# Designing a nanobody against an Aquificae plasmid stabilization system protein

The target was a plasmid stabilization system protein from Aquificae.

Target sequence: MYKLLISEVAEKDLEKFSVDERIFIAEKLKYLAENFEVLKRTKKVKKLQGYDNYYRFIISRKIRAIFETEDNKLIILILRVGKRKDIYKDLDL

Starting nanobody, numbered sequentially along the chain: QLQLVESGGGLVQAGGSMRLSCAASRNILFDDVGWHRQAPGKQRELVAKINILGTDYADSVKGRFTISRDNTKNTVYLQMNSLKVEDTAVYYCAAQGSSSPTYYWGQGTQVTVSS

Predicted structure:
Amino acid sequence: MYKLLISEVAEKDLEKFSVDERIFIAEKLKYLAENFEVLKRTKKVKKLQGYDNYYRFIISRKIRAIFETEDNKLIILILRVGKRKDIYKDLDL
Amino acid sequence: QLQLVESGGGLVQAGGSMRLSCAASRNILFDDVGWHRQAPGKQRELVAKINILGTDYADSVKGRFTISRDNTKNTVYLQMNSLKVEDTAVYYCAAQGSSSPTYYWGQGTQVTVSS
């Protein structure tokens, strides 16, 4: 099982969501950490071209997460959480 | 800035139960949150912790204590059952962002278990 870390930028992103939305997002991120190896073979997880070990995870129709992995340490670091249309705008961390 | 306020401590007879509460000034759903305790003359020790992946407990309290949270109230609880005199301590709530070195501590609440 991967360890799940949330970046400071992603913490700020999460403040833009309602309490109910944050609870939902937390459950989906837990699901990602528990099932990453299976999910990376599905459309829910897509590797981002042009980045080393960056991925996009589909949380819902409108909500995405961007994450980085350190596979040899089994770490998932959530870099951004946001709406589908906005998630790539300021990807430089 | 995160402020943590513990409540629920007091005097209880051995074999009894007590529930501690830790109220946070902001949402702590994504933080690592834990209860620590310090008995007189001893080092502060981790008792229980909770994050979005699960819970963990010190061996001395497994099966007797339960950490939980109410995600709608920014509150973490410690249910303490089958209390023993050696559980007597000041209990502190602590929280840390999962990728942050900074710990935030509450002021502590005294738990006293009499025989």
């Amino acid at each position: 099982m991967y360890k799940l870390l949330i970046s400071e930028v992603a913490e700020k992103d999460l403040e833009k969501f309602s309490v109910d939305e944050r609870i939902f997002i937390a459950e989906k991120l837990k699901y990602l950490a528990e099932n990453f190896e299976v999910l990376k073979r599905t459309k829910k997880v897509k590797k981002l071209q042009g980045y080393d070990n960056y991925y996009r995870f589909i949380i819902s129709r409108k909500i995405r997460a961007i994450f980085e992995t350190e596979d040899n340490k089994l770490i998932i670091l959530i870099l951004r959480v946001g709406k589908r249309k906005d998630i790539y705008k300021d990807l430089d961390l | 800035q995160l402020q943590l306020v513990e409540s629920g401590g007091g005097l209880v007879q051995a074999g009894g139960s007590m529930r501690l509460s830790c109220a946070a000034s902001r949402n702590i759903l994504f933080d690592d949150v834990g209860w620590h305790r310090q008995a007189p003359g001893k080092q502060r020790e981790l008792v229980a912790k909770i994050n979005i992946l699960g819970t963990d407990y010190a061996d001395s309290v497994k099966g007797r204590f339960t950490i939980s949270r109410d995600n709608t109230k920014n509150t973490v609880y410690l249910q303490m059952n089958s209390l023993k005199v050696e559980d007597t301590a000041v209990y502190y709530c602590a929280a840390q962002g999962s990728s942050s070195p900074t710990y935030y501590w509450g002021q502590g609440t005294q738990v006293t278990v009499s025989s």

All structures and effects on binding were computed predictions, not measurements.

## Trial 1

The change p.Ser99Thr altered a binder CDR3 serine that hydrogen-bonded to the backbone of target Ile6. The binder with this change was predicted to outbind the starting design and became the running best. Thr99 kept the hydrogen bond and also rested against target Leu5, probably because threonine retains the hydroxyl while adding a methyl group suited to a hydrophobic neighbour.

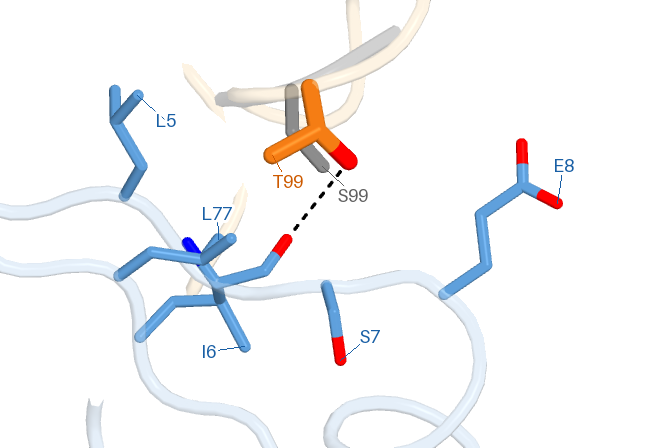
The p.Ser99Thr site, with the old side chain gray, the new one orange, and target residues including Leu5 and Ile6 blue. Here and below, any dashes link polar atoms that lie close in one sampled model; some don't hold up in repeat predictions, and the text doesn't count them.

## Trial 2

In p.Asp31Met/p.Asp32Phe/p.Gly97Arg, the binder lost CDR1 Asp31, which lay near the like-charged target Glu11, its neighbour Asp32, which had no stable contact, and CDR3 Gly97, which grazed Glu11. In the modelled complex, the combination reduced affinity and was dropped. Arg97 formed a salt bridge with target Glu11, but Met31 and Phe32 found no partner, and binder Thr99 lost its hydrogen bond. That loss may have offset the new charge pair.

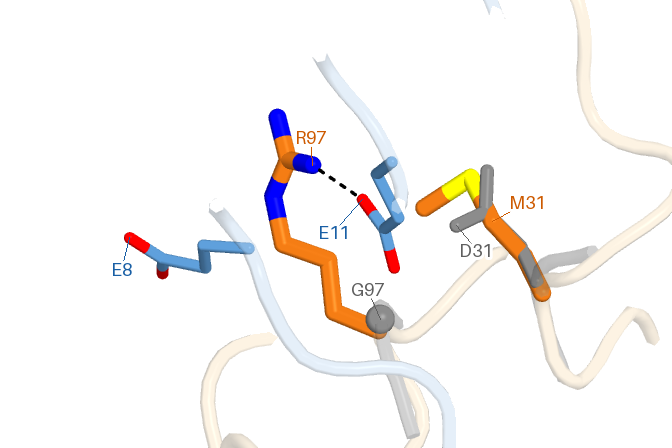
The p.Gly97Arg/p.Asp31Met sites with target Glu8 and Glu11.

## Trial 3

The pair p.Asp31Phe/p.Tyr103Pro replaced the acid near target Glu11 and a CDR3 tyrosine with no lasting contact. The variant was predicted to be a better binder than the running best and succeeded it. Neither new residue engaged the target, although binder Ile52 gained contact with target Ala26. Relief of charge repulsion was plausible, but could not be separated from any effect of proline on the loop.

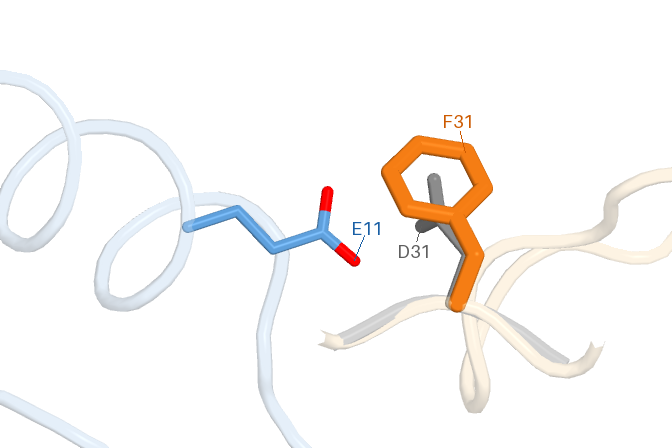
The p.Asp31Phe site with target Glu11.

## Trial 4

Next came p.Arg26Ser/p.Ser98Asn. CDR1 Arg26 had brushed target Glu15, while CDR3 Ser98 lay against target Leu5 and hydrogen-bonded to the Ile6 backbone. The prediction was a greatly weakened interface, so the running best stayed. Asn98 bonded to the backbones of target Leu4 and Ile6, but Ser26 held nothing. Binder Phe30 traded target Arg22 for target Leu29, and binder Ile52 left target Ala26, suggesting a less favorable fit despite the added hydrogen bond.

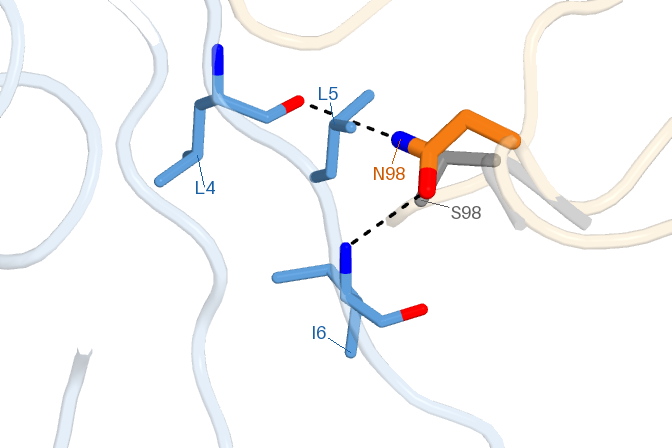
The p.Ser98Asn site with target Leu4, Leu5 and Ile6.

## Trial 5

The set p.Phe31Asn/p.Gln96Arg/p.Thr99Ser altered binder Phe31 and CDR3 Gln96, both without stable contacts, and Thr99, bonded to the backbone of target Ile6. The computed verdict for binding was little change, and the set was not kept. Ser99 preserved the hydrogen bond, Asn31 skimmed target Glu11, Arg96 had no partner, and binder Phe30 gained target Ile25. The largely conserved contacts probably explained the tie.

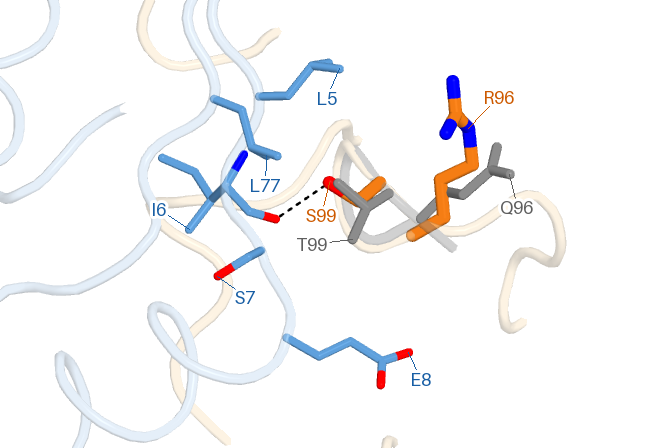
The p.Thr99Ser/p.Gln96Arg sites with target Leu5 through Glu8 and Leu77.

## Trial 6

Of the CDR3 residues replaced in p.Gln96Arg/p.Gly97Arg/p.Pro103Tyr, only Gly97 had touched the target, lightly, at Glu11. The predicted effect was improved binding, and this variant became the running best. Arg97 lay against target Glu11 and formed a salt bridge, while Arg96 and Tyr103 stayed unengaged. Binder Thr99 exchanged its hydrogen bond for contact with target Leu5, and binder Asn27 and Phe30 loosened from target Arg22. The charge pair probably helped, though trial 2 showed that it guaranteed nothing.

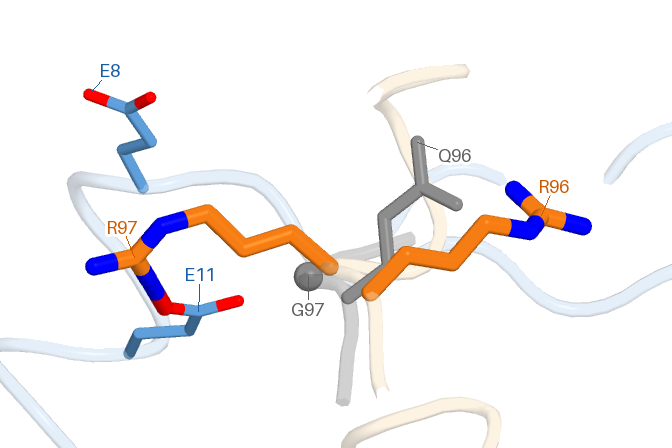
The p.Gly97Arg/p.Gln96Arg sites with target Glu8 and Glu11.

## Trial 7

Before p.Arg26Lys/p.Phe30Met/p.Ile52Met/p.Arg97Ser, binder Arg26 and Arg97 formed salt bridges with target Glu15 and Glu11, respectively. CDR1 Phe30 sat against target Ile6, Leu14 and Ala26, and CDR2 Ile52 against target Leu4 and Ala26. This binder was predicted to underperform the running best by far and was discarded. It could not be placed reliably on the target. Disturbing hydrophobic and charged contacts together probably removed too much support.

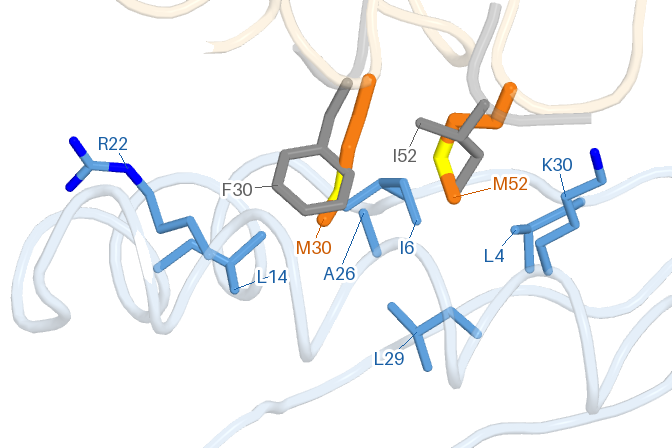
The p.Phe30Met/p.Ile52Met sites with target residues including Leu4, Ile6, Leu14 and Ala26.

## Trial 8

The pair p.Arg26Ser/p.Leu53Glu replaced the salt-bridge partner of target Glu15 and a CDR2 leucine lying against target Leu4 and Lys30. In the complex, it sharply reduced predicted affinity and was dropped. Glu53 paired with target Lys3 and bonded to the Leu4 backbone, but Ser26 had no partner. Binder Leu29 lost target Ile23, and binder Arg97 fitted less closely against target Glu11. The new polar contacts apparently could not repay the lost packing and salt bridge.

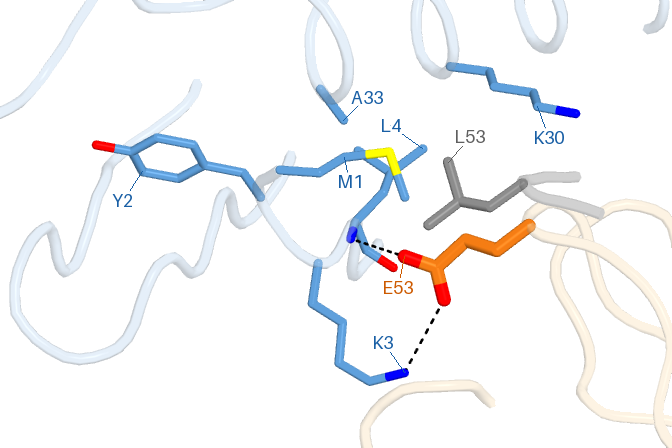
The p.Leu53Glu site with target residues including Lys3, Leu4 and Lys30.

## Trial 9

Alone, p.Tyr103Pro replaced a CDR3 residue with no persistent target contact. The variant was predicted to be about as good a binder as the running best, which stayed. Pro103 was equally unengaged, suggesting that this position mattered little here.

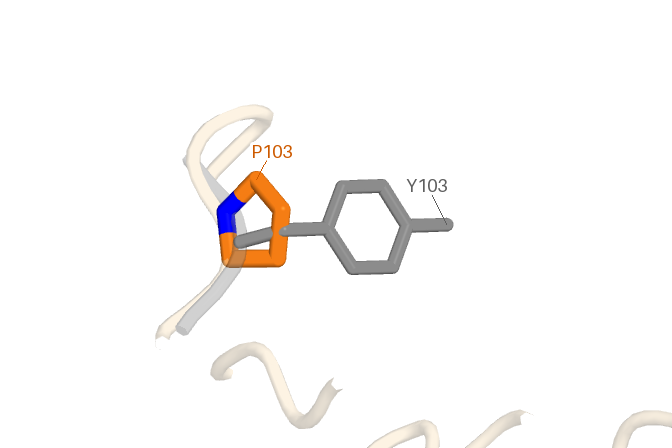
The p.Tyr103Pro site, with no target residue near enough to draw.

## Trial 10

The single change p.Asp32Phe put an aromatic ring in place of a CDR1 acid that had no target partner. The modelled interface weakened, and the change was not kept. Phe32 only grazed target Leu4 and Leu5. Binder Arg97 gained a salt bridge with target Glu8 but lost its close fit against Glu11, and binder Ile52 left target Ala26. The ring may have shifted its neighbours without settling in itself.

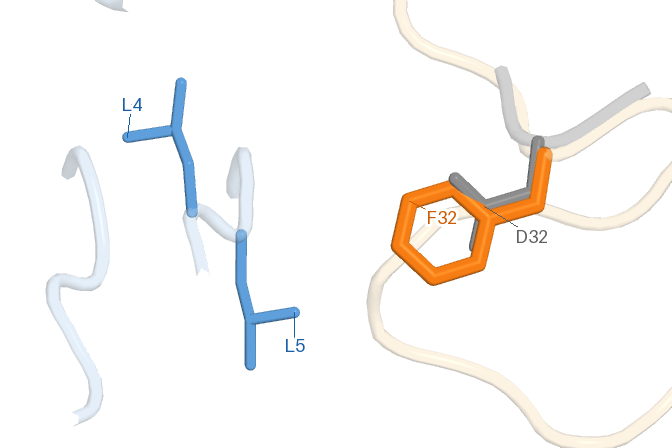
The p.Asp32Phe site with target Leu4 and Leu5.

## Trial 11

The set p.Phe31Met/p.Asn51Asp/p.Tyr103Pro altered one residue in each CDR, none in steady contact with the target. The predicted verdict was essentially unchanged binding, and the running best remained. The new residues were also unengaged. Binder Phe30 gained target Arg22 and binder Arg97 paired with target Glu8, perhaps balancing contacts lost by binder Arg26, Ile52 and Thr99.

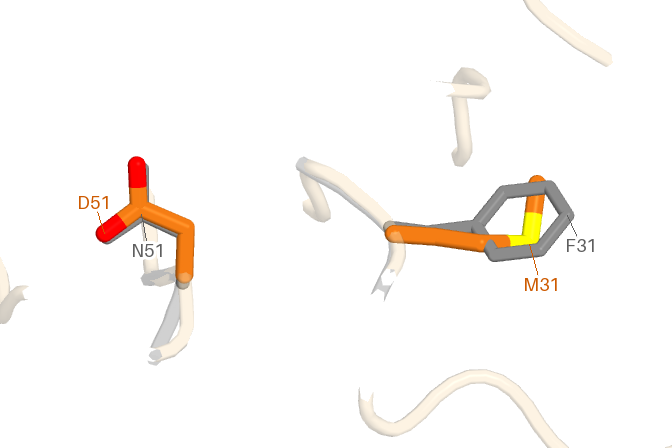
The p.Phe31Met/p.Asn51Asp sites, with no target residue near enough to draw.

## Trial 12

The set p.Asn27Asp/p.Phe30His/p.Leu53Val/p.Ser98Gly also spanned all three CDRs. Asn27 had brushed target Arg22, Phe30 met target Ile6, Leu14 and Ala26, Leu53 met target Leu4 and Lys30, and Ser98 held target Leu5 and the Ile6 backbone. Relative to the running best, predicted binding fell steeply, and the set was rejected. No reliable binding arrangement emerged. A more polar ring, a shorter hydrophobic side chain and a flexible glycine could each have contributed, as could the added charge.

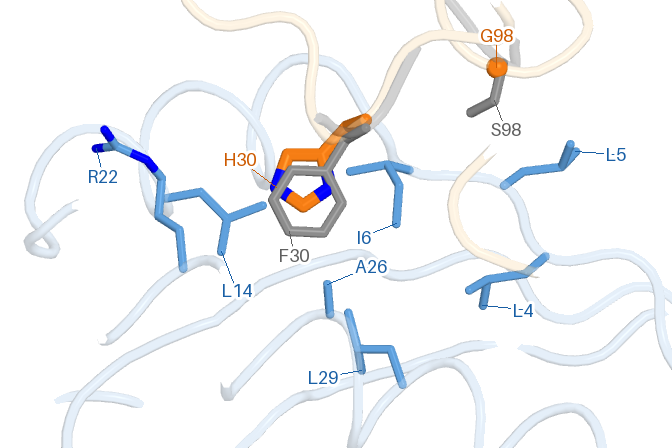
The p.Phe30His/p.Ser98Gly sites, overlaid on the earlier design's pose, with target residues including Leu5, Ile6, Leu14 and Ala26.

## Trial 13

In p.Phe31Asp/p.Asp32Phe/p.Asn51Asp/p.Tyr103Pro, none of the outgoing binder residues had a stable target contact. This binder was predicted to outbind the running best and took its place. Phe32 now rested against target Leu5, while Asp51 and Pro103 had no partners. Asp31 again lay near target Glu11, binder Arg26 lost its salt bridge, and binder Thr99 loosened from target Leu5.

Covering Leu5 with a ring may have helped, but p.Asp32Phe had lost in trials 2 and 10, so any benefit depended on the accompanying changes. The contacts did not explain how.

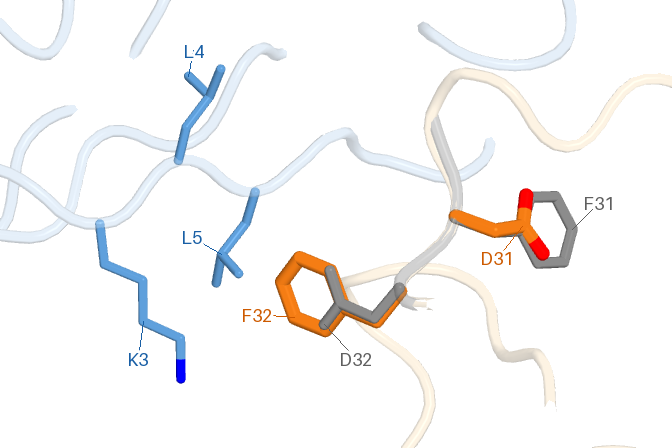
The p.Asp32Phe/p.Phe31Asp sites with target Lys3, Leu4 and Leu5.

## Trial 14

Before p.Phe30Trp/p.Phe32Asp/p.Thr99Ala, binder Phe30 touched target Ile6, Leu14, Arg22 and Ala26, binder Phe32 covered target Leu5, and binder Thr99 skimmed target Leu5 through Glu8 and Leu77. The combination greatly reduced modelled affinity and was dropped. Trp30 reached target Ile25 and Leu29 but left Arg22, Asp32 held nothing, and Ala99 only grazed target Ile6. Binder Leu29 also lost target Ile23. The larger ring may have displaced CDR1, though losing Phe32 or Thr99 could also have mattered.

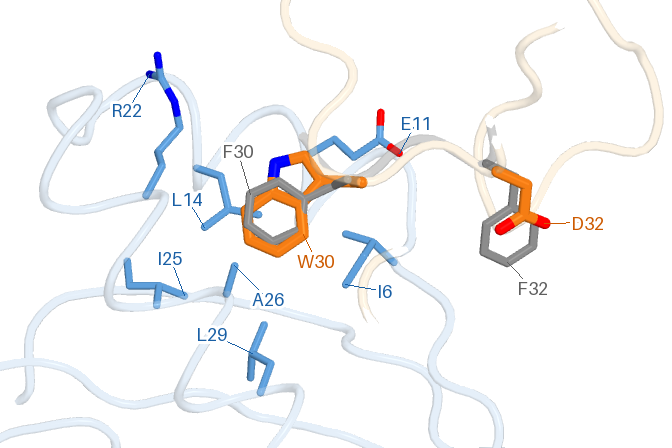
The p.Phe30Trp/p.Phe32Asp sites with target residues including Ile6, Leu14, Ile25 and Leu29.

## Trial 15

The change p.Thr99Asp replaced the CDR3 threonine lying loosely along target Leu5 through Glu8 and Leu77. The variant was predicted to be a worse binder than the running best and was not kept. Asp99 pressed against target Ile6 and Ser7 and bonded to the Glu8 backbone. The cost of partly burying a carboxylate beside an acidic residue probably outweighed those contacts.

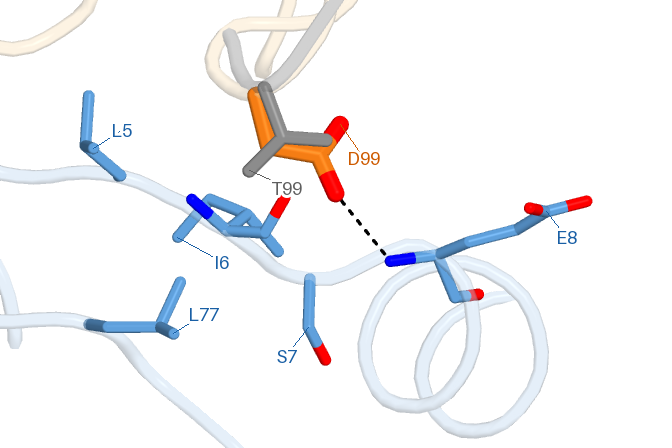
The p.Thr99Asp site with target Leu5 through Glu8 and Leu77.

## Trial 16

The set p.Asp31Pro/p.Phe32Asp/p.Asp56Ser/p.Thr99Ser replaced the acid near target Glu11, the ring on target Leu5, an unengaged CDR2 aspartate and the loosely held CDR3 threonine. The computed interface was much weaker, so the running best stayed. The variant had no dependable placement on the target. Proline may have distorted CDR1 just as the neighbouring ring was removed.

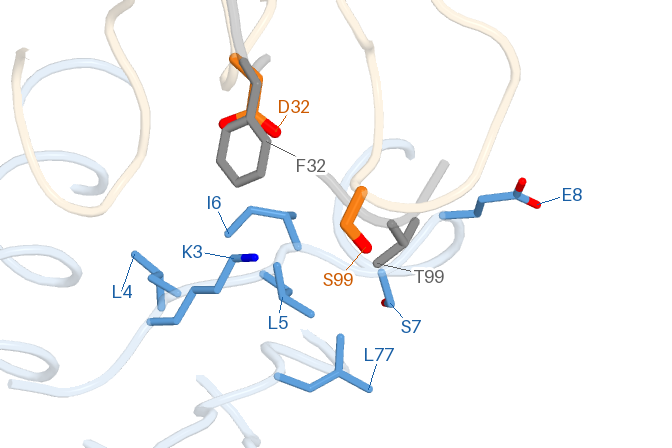
The p.Thr99Ser/p.Phe32Asp sites, overlaid on the earlier design's pose, with target Lys3 through Glu8 and Leu77.

## Trial 17

In p.Asp31Met/p.Phe32Asp/p.Thr99Ser/p.Pro103Tyr, the binder again gave up the acid near target Glu11, the ring on target Leu5 and the lightly touching threonine, along with unengaged Pro103. The predicted verdict was severe impairment, and the set was rejected. Ser99 bonded to the backbone of target Ile6, but the other new residues found no partners, and binder Ile52 left target Ala26. Removal of Phe32, shared with trials 14 and 16, was a likely cause but was never tested alone.

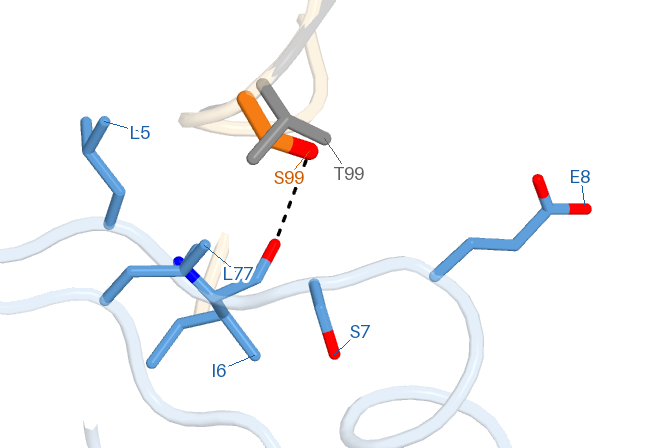
The p.Thr99Ser site with target Leu5 through Glu8 and Leu77.

## The overall best and what the target favored

The overall best came from trial 13 and carried p.Asp32Phe/p.Asn51Asp/p.Gln96Arg/p.Gly97Arg/p.Ser99Thr/p.Tyr103Pro. It was predicted to bind far better than the start, with a confidently modelled interface.

Final sequence: QLQLVESGGGLVQAGGSMRLSCAASRNILFDFVGWHRQAPGKQRELVAKIDILGTDYADSVKGRFTISRDNTKNTVYLQMNSLKVEDTAVYYCAARRSTSPTPYWGQGTQVTVSS

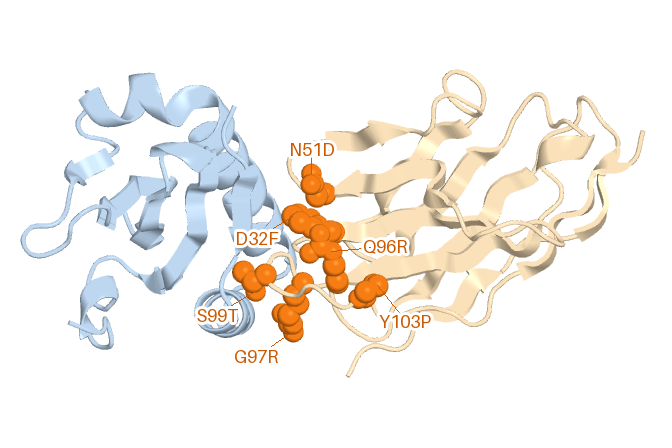
The whole final complex, with the target pale blue, the binder pale orange, and side chains that differ from the start as orange spheres.

The predictions favored a mainly hydrophobic interface. Binder Leu29 and Phe30 covered the target's helical surface around Arg22 and Ala26, with Phe30 also reaching target Ile6 and Leu14, and framework Asn71 touching target Ile23. Binder Ile52 and Leu53 supplied aliphatic side chains for target Leu4, and Phe32, in a suitable background, covered target Leu5. The favored polar partners were a small serine at binder position 98 for the target Ile6 backbone and an arginine at 97 for target Glu11. At 99, neutral threonine beat both serine and aspartate in single changes.

The predictions disfavored an acid at binder position 99, as well as combinations that replaced Arg26, Phe30, Ile52, Leu53 or Ser98 or removed an established Phe32, although individual blame remained uncertain. Binder positions 31 and 103 were more tolerant. Above all, the predictions favored preserving the hydrophobic fit over adding hydrogen bonds or salt bridges at its expense.